The target was HopJ, a bacterial type III effector protein, and the sequence used here may represent just one domain of it.

Target sequence: MTPEELIARIRQGDRIAFTDTVEAIDSAYHFTPTEFRNGRGDDVVINPAGTNSGSCKIFGFARLHRLSVTETLALFGDYYWEDVLGRPDGDDHRNIRTFMKYGWEGISFPKSPLAPR

The site was a surface formed by helices and their neighbouring loops, and the binder facing it was a nanobody.

Starting nanobody: QVQLVESGGGLVQAGGSLRLSCAASGFTIGDYLAAWYRQAPGKQRELVAAINEDGFIHYADFVKGRFTISRGNAKNTVYLQMNSLSVEDTAVYYCATLPIPQTRLGGNYWGQGTQVTVSS

Here is the predicted structure of the unmutated complex.
């Protein structure tokens, strides 16, 4: 699935598997593990380079394509729809939960983790 | 000032239908992710259905085809139409909103719940 097809399906409200998201990104981009920050204040999640690569790829991709917060959350598939929404007071999937609260204003990359193939 | 009030619960025979309502005040519910949860005695609270501000809908696997979540913009209300009810659907049903960026809500916000009891 191409990035353009992935984005079109997300905007139609289709349920996308997390693995399909990652495969679509990997098919179109070279990934460089990159440190990034998510959130604000005491809630900030600092992600060292080489950690949370799924989140790193998704946030990097969604930023390049100017996806909304809602569109970006859908790229996480069942991690968002099942795990996070199923346990709204839980503490797993900190990058997803923190992004729900702070959105794009909380996301900081020193440089893009993705370069076009 | 932020308030969610559930209504429409009650006693119903198996196979029957109920329509739950969640009226919001103090904010525009259509600008938020709204969800229905349920909790049966002795069980953990579980997601039933969610609708986000863009109108995207998610149902838990156990709901498939029987329940419908919707939003009434004019009444600032989220609904759960429940059809083909069975005894396993007996629970307290809660309406909730979840945090999204740029909202005045600082965290999850819950209504008080409405009891649904399905008799065989």
């Amino acid at each position: 699935m191409t990035p353009e097809e992935l984005i079109a399906r997300i905007r139609q409200g289709d349920r996308i598997a997390f693995t399909d998201t990652v495969e679509a990104i990997d098919s179109a981009y070279h990934f460089t593990p990159t440190e990034f920050r998510n959130g604000r204040g005491d809630d900030v999640v600092i992600n060292p380079a080489g950690t949370n690569s799924g989140s790193c790829k998704i946030f990097g991709f969604a930023r390049l394509h100017r996806l909304s917060v809602t569109e970006t959350l859908a790229l996480f598939g069942d991690y968002y729809w099942e795990d996070v929404l199923g346990r709204p007071d839980g503490d797993d999937h900190r990058n997803i939960r923190t992004f729900m609260k702070y959105g794009w204003e909380g996301i900081s990359f020193p440089k893009s983790p993705l370069a076009p193939r | 000032q932020v308030q969610l009030v559930e209504s429409g619960g009650g006693l119903v025979q198996a196979g029957g239908s109920l329509r739950l309502s969640c009226a919001a005040s103090g904010f525009t519910i259509g600008d938020y992710l709204a969800a229905w949860y349920r909790q049966a005695p002795g069980k953990q609270r579980e997601l039933v259905a969610a609708i986000n501000e863009d109108g995207f809908i998610h149902y838990a696997d156990f709901v498939k085809g029987r329940f419908t979540i919707s939003r009434g913009n004019a009444k600032n209300t989220v609904y759960l139409q429940m059809n083909s009810l069975s005894v396993e659907d007996t629970a307290v049903y809660y309406c909730a909103t979840l945090p999204i960026p740029q909202t005045r809500l600082g965290g999850n916000y819950w209504g008080q719940g409405t009891q649904v009891t399905v008799s065989s």

All the structures and binding outcomes that follow were computed, and none was measured. Residues are numbered sequentially along each chain, without an antibody numbering scheme. Each round mutated the current lead, meaning the best design up to that point, and was judged against it.

## Round 1: His58 to Ser

Changing His58 to Ser, in the binder's CDR2, likely disfavored complex formation. The histidine had rested against the target's Arg15 and Trp81. A serine may have been too short to do the same, but the variant could not be placed reliably on the target, so its contacts were unknown. The starting design remained the current lead.

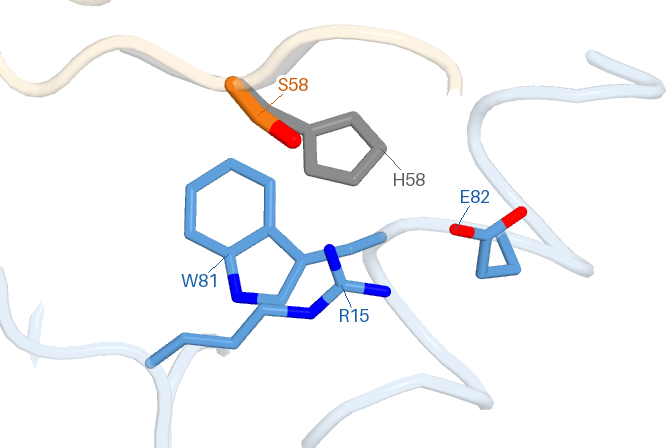
His58 to Ser, laid onto the earlier pose, with the old side chain gray, the new one orange, and target residues Arg15, Trp81 and Glu82 blue. Dashes in these pictures mark polar contacts in a single prediction; only those that persist from model to model count as bonds in the text.

## Round 2: Asn52 to Ser

Carrying Asn52 to Ser, also in CDR2, the binder was predicted to attach more firmly. Asparagine had packed against the target's Thr70, whereas serine only grazed it, and the binder's Leu33 lost contact with target Leu85. Those thinner contacts did not explain the gain. Ser52 went into the current lead.

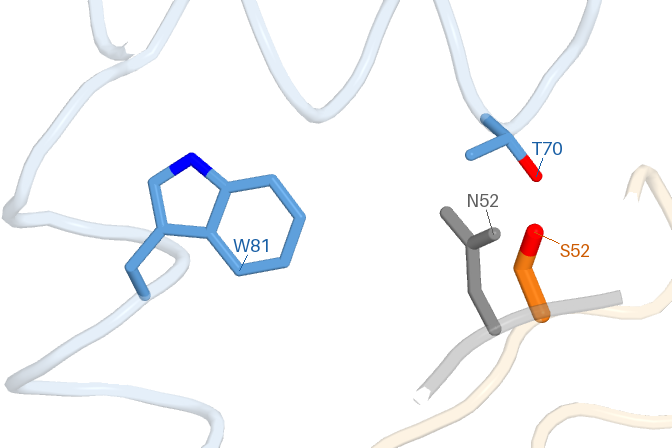
Asn52 to Ser, beside target Thr70 and Trp81.

## Round 3: Ser52 to Thr

The computed verdict on Ser52 to Thr was a gain. Position 52 again sat against target Thr70, and the binder's Leu33 recovered its contact with target Leu85. Threonine keeps serine's hydroxyl and adds a methyl group, which plausibly filled the space better. Thr52 was carried forward.

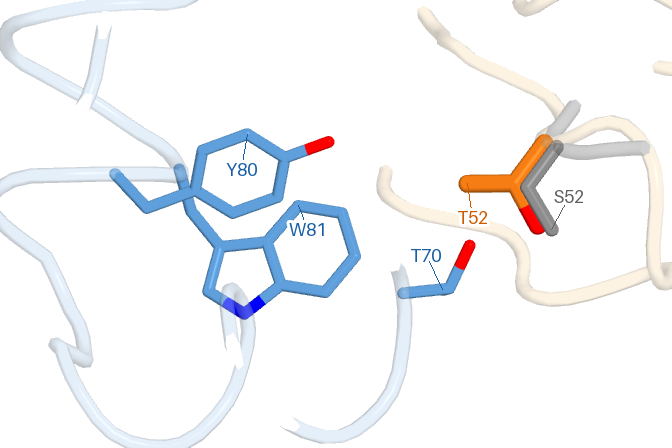
Ser52 to Thr, with target Thr70, Tyr80 and Trp81.

## Round 4: Phe56 to Gln

Phe56 to Gln, in CDR2, likely worked against complex formation. The ring had lain against the target's Ile10 and Thr70, while glutamine merely brushed those two, Gly13 and Trp81. A flexible polar chain was probably a poor substitute for a broad, flat surface. Phe56 stayed.

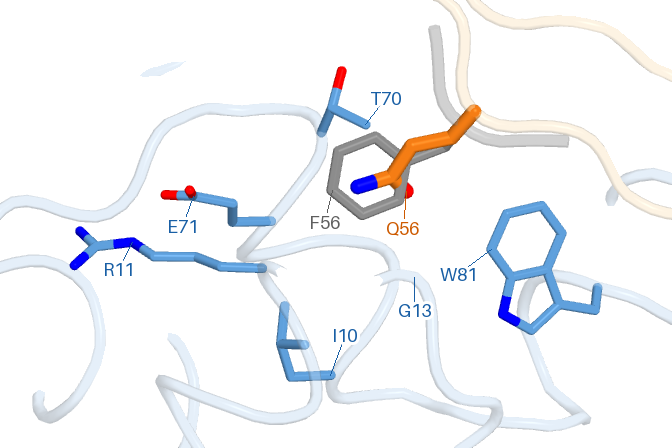
Phe56 to Gln, among target Ile10, Gly13, Thr70 and Trp81.

## Round 5: Leu33 to Phe

With Leu33 to Phe, in CDR1, the binder was expected to hold on far less firmly. Both side chains contacted target Leu85, and the binder's Tyr37 even gained a contact there, so the contacts offered no explanation. Perhaps the larger, stiffer ring fitted awkwardly. The current lead kept its leucine.

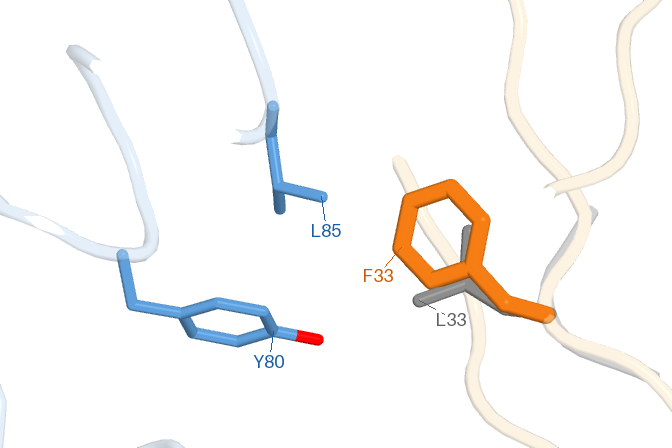
Leu33 to Phe, next to target Tyr80 and Leu85.

## Round 6: Phe56 to Ser

Phe56 to Ser came out as a predicted loss. Packing against the target's Ile10 and Thr70 gave way to a faint touch on Gly13, and the binder's Leu98 came away from target Pro88. As with glutamine, removing the ring seemed to leave this patch poorly covered, and the mutation was dropped.

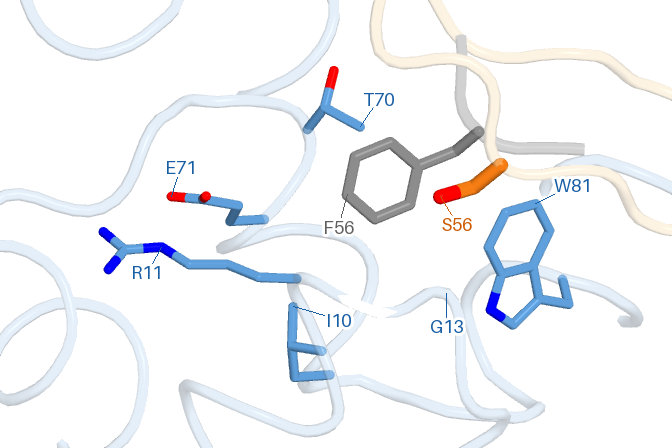
Phe56 to Ser, with target Ile10, Gly13 and Thr70.

## Round 7: Leu33 to Ile and Pro99 to Leu

Together, Leu33 to Ile and Pro99 to Leu likely left complex formation about the same. Ile33 gave up target Leu85 and only skimmed Tyr80 and Met100. In CDR3, where proline had scarcely reached target Met100, Leu99 packed against both Met100 and Lys101, although the binder's Pro101 lost target Tyr102. Gains and losses may have cancelled, but neither mutation was tested alone. Neither was kept.

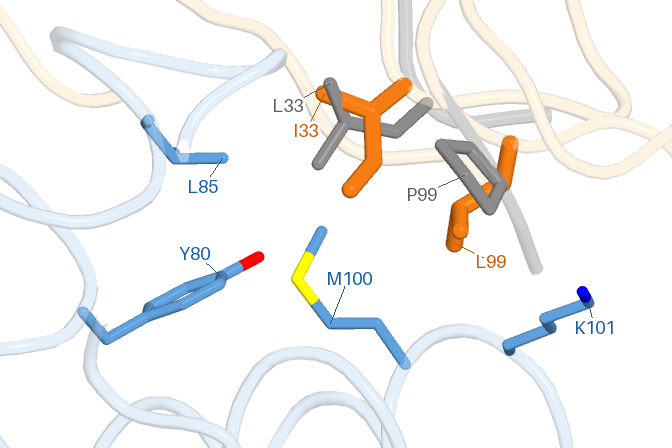
Leu33 to Ile and Pro99 to Leu, with target Tyr80, Leu85, Met100 and Lys101.

## Round 8: Phe56 to Ile

Carrying Phe56 to Ile, the binder was modelled as attaching less firmly. Isoleucine leaned on target Gly13 in place of Ile10 and Thr70. Elsewhere CDR3 picked up contacts, but the binder's Leu33, Asp54 and Leu98 lost target Leu85, Thr70 and Pro88, respectively. Hydrophobicity alone was apparently not enough at position 56, which suggested that the ring's shape mattered. Phe56 was retained.

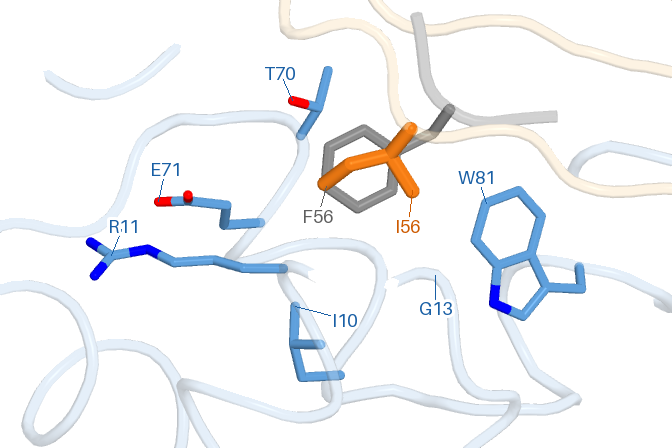
Phe56 to Ile, near target Ile10, Gly13 and Thr70.

## Round 9: Ile100 to Leu

For Ile100 to Leu, in CDR3, the computed verdict was neutral. Isoleucine had lightly touched the target's Met100 and Lys101, while leucine settled against Pro88 and Asp89. Target Arg15 gained a hydrogen bond from the binder's His58 but lost its salt bridge with the binder's Asp61. It looked like an even trade, and Ile100 stayed.

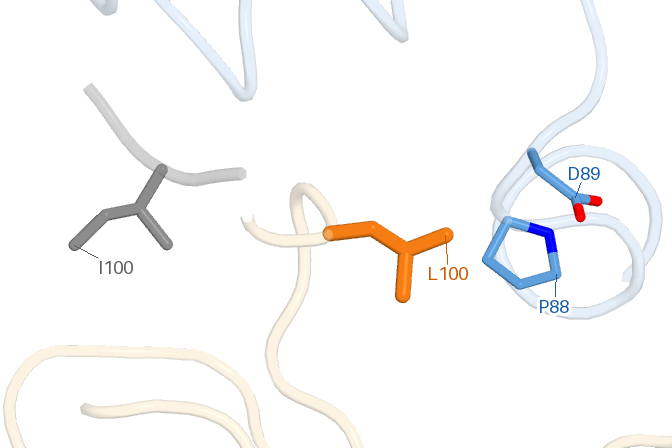
Ile100 to Leu, with the old binder laid onto the new pose beside target Pro88 and Asp89.

## Round 10: His58 to Leu

His58 to Leu likely disfavored complex formation by a wide margin. In the current lead, histidine rested on target Trp81, and leucine reached both Trp81 and Arg15, so lost contact was not the explanation. Histidine's flat, polar ring may have suited those neighbours in a way that an aliphatic chain could not. His58 remained.

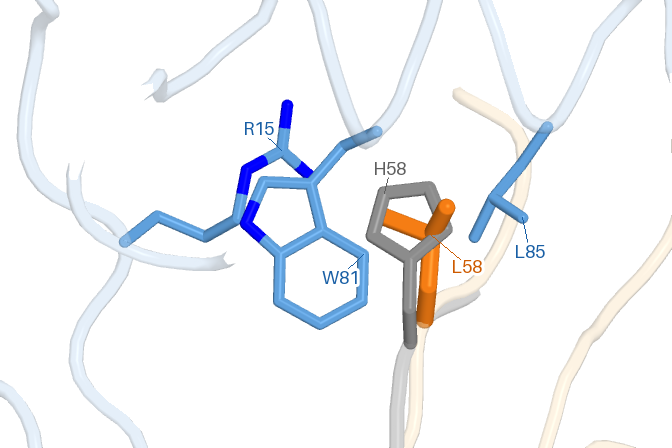
His58 to Leu, facing target Arg15, Trp81 and Leu85.

## Round 11: Thr52 to His

With Thr52 to His, the binder was predicted to attach about as firmly as before. Histidine kept target Thr70, added Tyr80 and Trp81, and hydrogen-bonded to Tyr80. The binder's Phe56 also reached target Trp81, while its Leu33 lost target Leu85. There seemed to be room for a larger residue, but the extra contacts brought no net benefit, so Thr52 stayed.

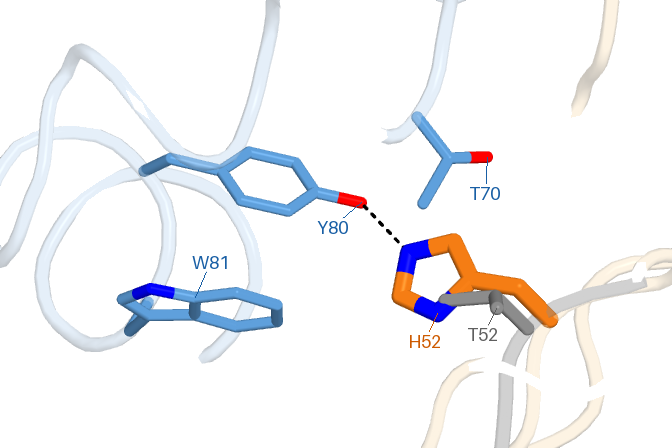
Thr52 to His, alongside target Thr70, Tyr80 and Trp81.

## Round 12: His58 to Val

His58 to Val was computed to be a large loss. Valine still met target Trp81, but the salt bridge between the binder's Asp61 and target Arg15 disappeared. Serine, leucine and valine had now all fallen short, consistent with a need for histidine's particular shape and polarity. The current lead was unchanged.

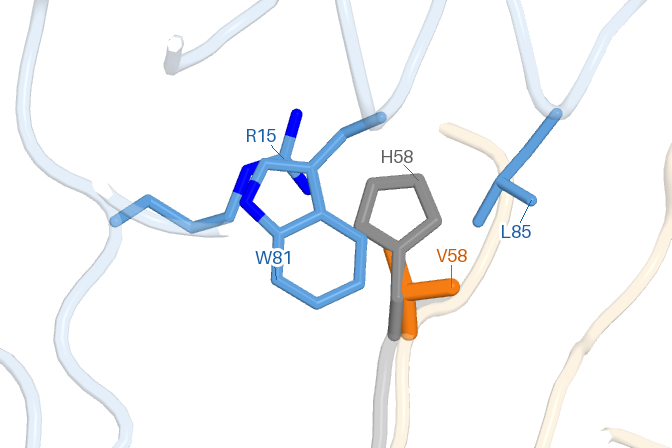
His58 to Val, with target Arg15, Trp81 and Leu85.

## Round 13: Pro99 to Gln and Pro101 to Gly

Pro99 to Gln and Pro101 to Gly, made together in CDR3, likely favored complex formation. Pro99 had hardly touched target Met100, whereas Gln99 lay against Lys101. Pro101 had packed against the target's Val69, Tyr102 and Gly103, and glycine exchanged that packing for a backbone-to-backbone hydrogen bond with target Met100.

Around them, the binder's Ile100 gained packing with target Leu73 and Met100, and its Gln102 with target Tyr102, while its Asn108 lost a hydrogen bond to target Asp89. Proline restricts the backbone and has no amide hydrogen to donate, so replacing both may have let the loop settle better. Neither mutation could be credited alone, and both entered the current lead.

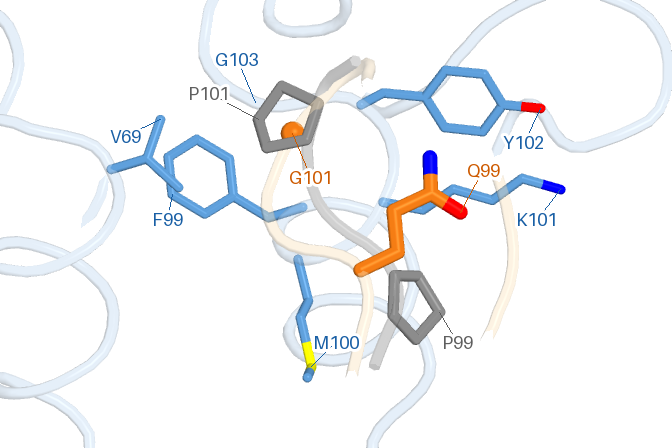
Pro99 to Gln and Pro101 to Gly, with target Val69, Met100, Lys101, Tyr102 and Gly103.

## Round 14: Leu33 to Gln

Carrying Leu33 to Gln, the binder was expected to attach less firmly. Glutamine formed a hydrogen bond to target Tyr80 in place of leucine's packing against Leu85, and the binder's Ile100 lost target Leu73. The new bond probably did not repay the lost nonpolar contact. Leu33 stayed.

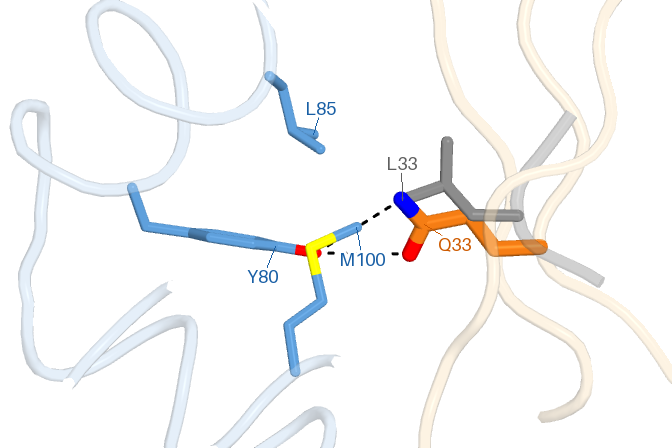
Leu33 to Gln, near target Tyr80, Leu85 and Met100.

## Round 15: Thr52 to Ser and Gln99 to Pro

The predicted verdict on Thr52 to Ser with Gln99 to Pro was a large loss. Serine still contacted target Thr70, but proline traded packing against target Lys101 for a glancing touch on Met100. The binder's Gln102 lost target Tyr102, although its Phe56 gained target Trp81 and its Asn108 regained the bond to target Asp89. Serine had already trailed threonine, and proline may have constrained the loop, but their shares could not be separated. Both mutations were discarded.

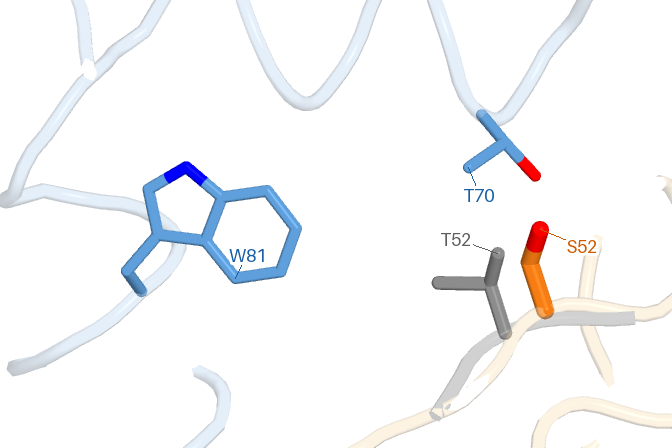
Thr52 to Ser, beside target Thr70 and Trp81.

## Round 16: Phe56 to Tyr

Phe56 to Tyr likely made little difference to complex formation. Both rings packed against the target's Arg11, Thr70 and Glu71, and tyrosine swapped Ile10 for Gly13 while adding a hydrogen bond to Glu71. Set beside glutamine, serine and isoleucine, this supported the idea that an aromatic ring was what counted. The current lead kept Phe56.

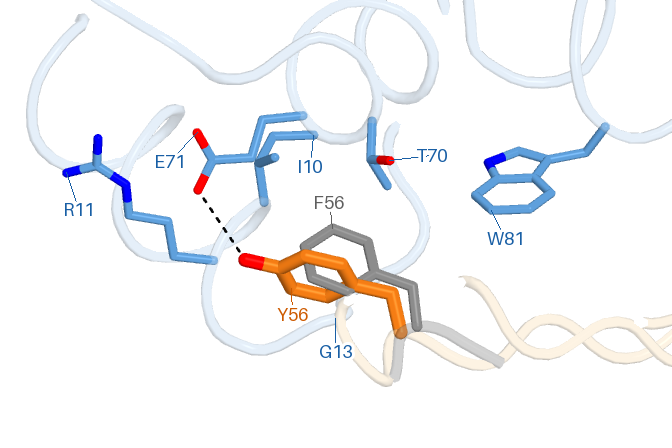
Phe56 to Tyr, among target Ile10, Arg11, Gly13, Thr70 and Glu71.

## Round 17: Leu98 to Phe

With Leu98 to Phe, in CDR3, the binder was predicted to hold more firmly. Leucine had packed against target Pro88, and the larger ring spanned both Pro88 and Met100, plausibly covering that nonpolar patch more fully. The binder's Tyr59 gained a backbone hydrogen bond to target Arg15, and its Thr103 took over from Gln102 against target Tyr102, while its Ile100 lost target Leu73. Phe98 joined the current lead.

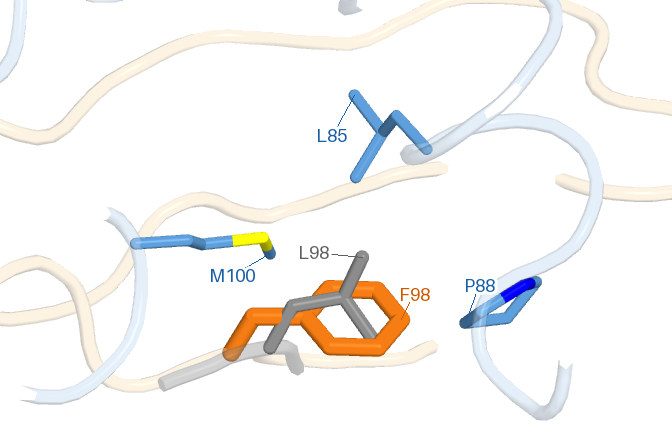
Leu98 to Phe, with target Leu85, Pro88 and Met100.

## Round 18: Gln102 to Arg

Gln102 to Arg, in CDR3, was computed to be neutral. Both residues made the same backbone-to-backbone hydrogen bond with target Lys101, which probably explained why the side chain mattered little. Gln102 stayed.

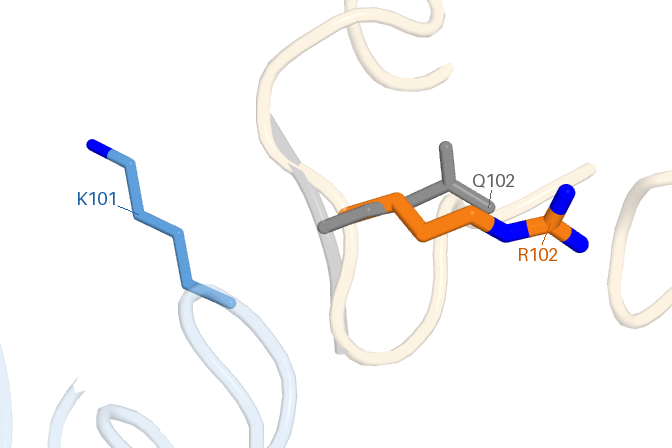
Gln102 to Arg, next to target Lys101.

## The best design and what the target favored

The best design overall came from round 17, with predicted binding far better than that of the start. It carried Asn52 to Thr, Leu98 to Phe, Pro99 to Gln and Pro101 to Gly.

Final nanobody: QVQLVESGGGLVQAGGSLRLSCAASGFTIGDYLAAWYRQAPGKQRELVAAITEDGFIHYADFVKGRFTISRGNAKNTVYLQMNSLSVEDTAVYYCATFQIGQTRLGGNYWGQGTQVTVSS

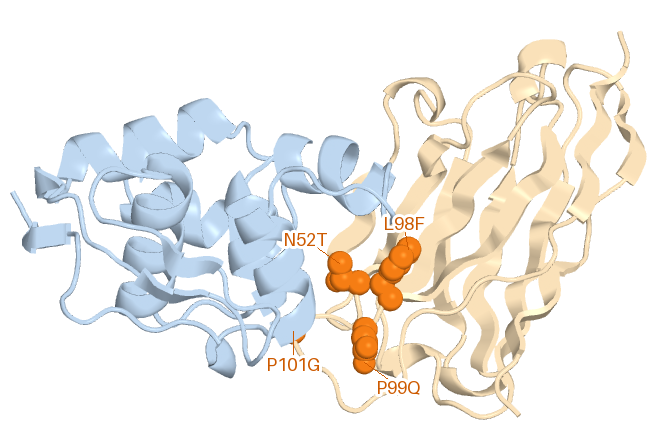
The final complex, with the target pale blue, the binder pale orange, and side chains that differ from the start as orange spheres.

So what did this target want? Around its Leu85, Pro88 and Met100, the predictions favored nonpolar packing, with leucine at binder position 33 and phenylalanine at 98. The framework's Tyr37, Leu47 and Trp110 also met this patch, though they were never varied. Around the target's Arg15, Thr70 and Trp81, they favored threonine or histidine at binder position 52, phenylalanine or tyrosine at 56, and histidine at 58, with Asp61 supplying a salt bridge. Along the target's Met100 and Lys101, they favored a CDR3 carrying Gln99 and Gly101 together and pairing backbone to backbone.

The predictions argued against phenylalanine or glutamine at binder position 33, asparagine or serine at 52, removing the ring at 56 or 58, and keeping the pair of prolines at 99 and 101. They also gave no reason to chase an extra hydrogen bond for its own sake, especially at the expense of well-fitted packing.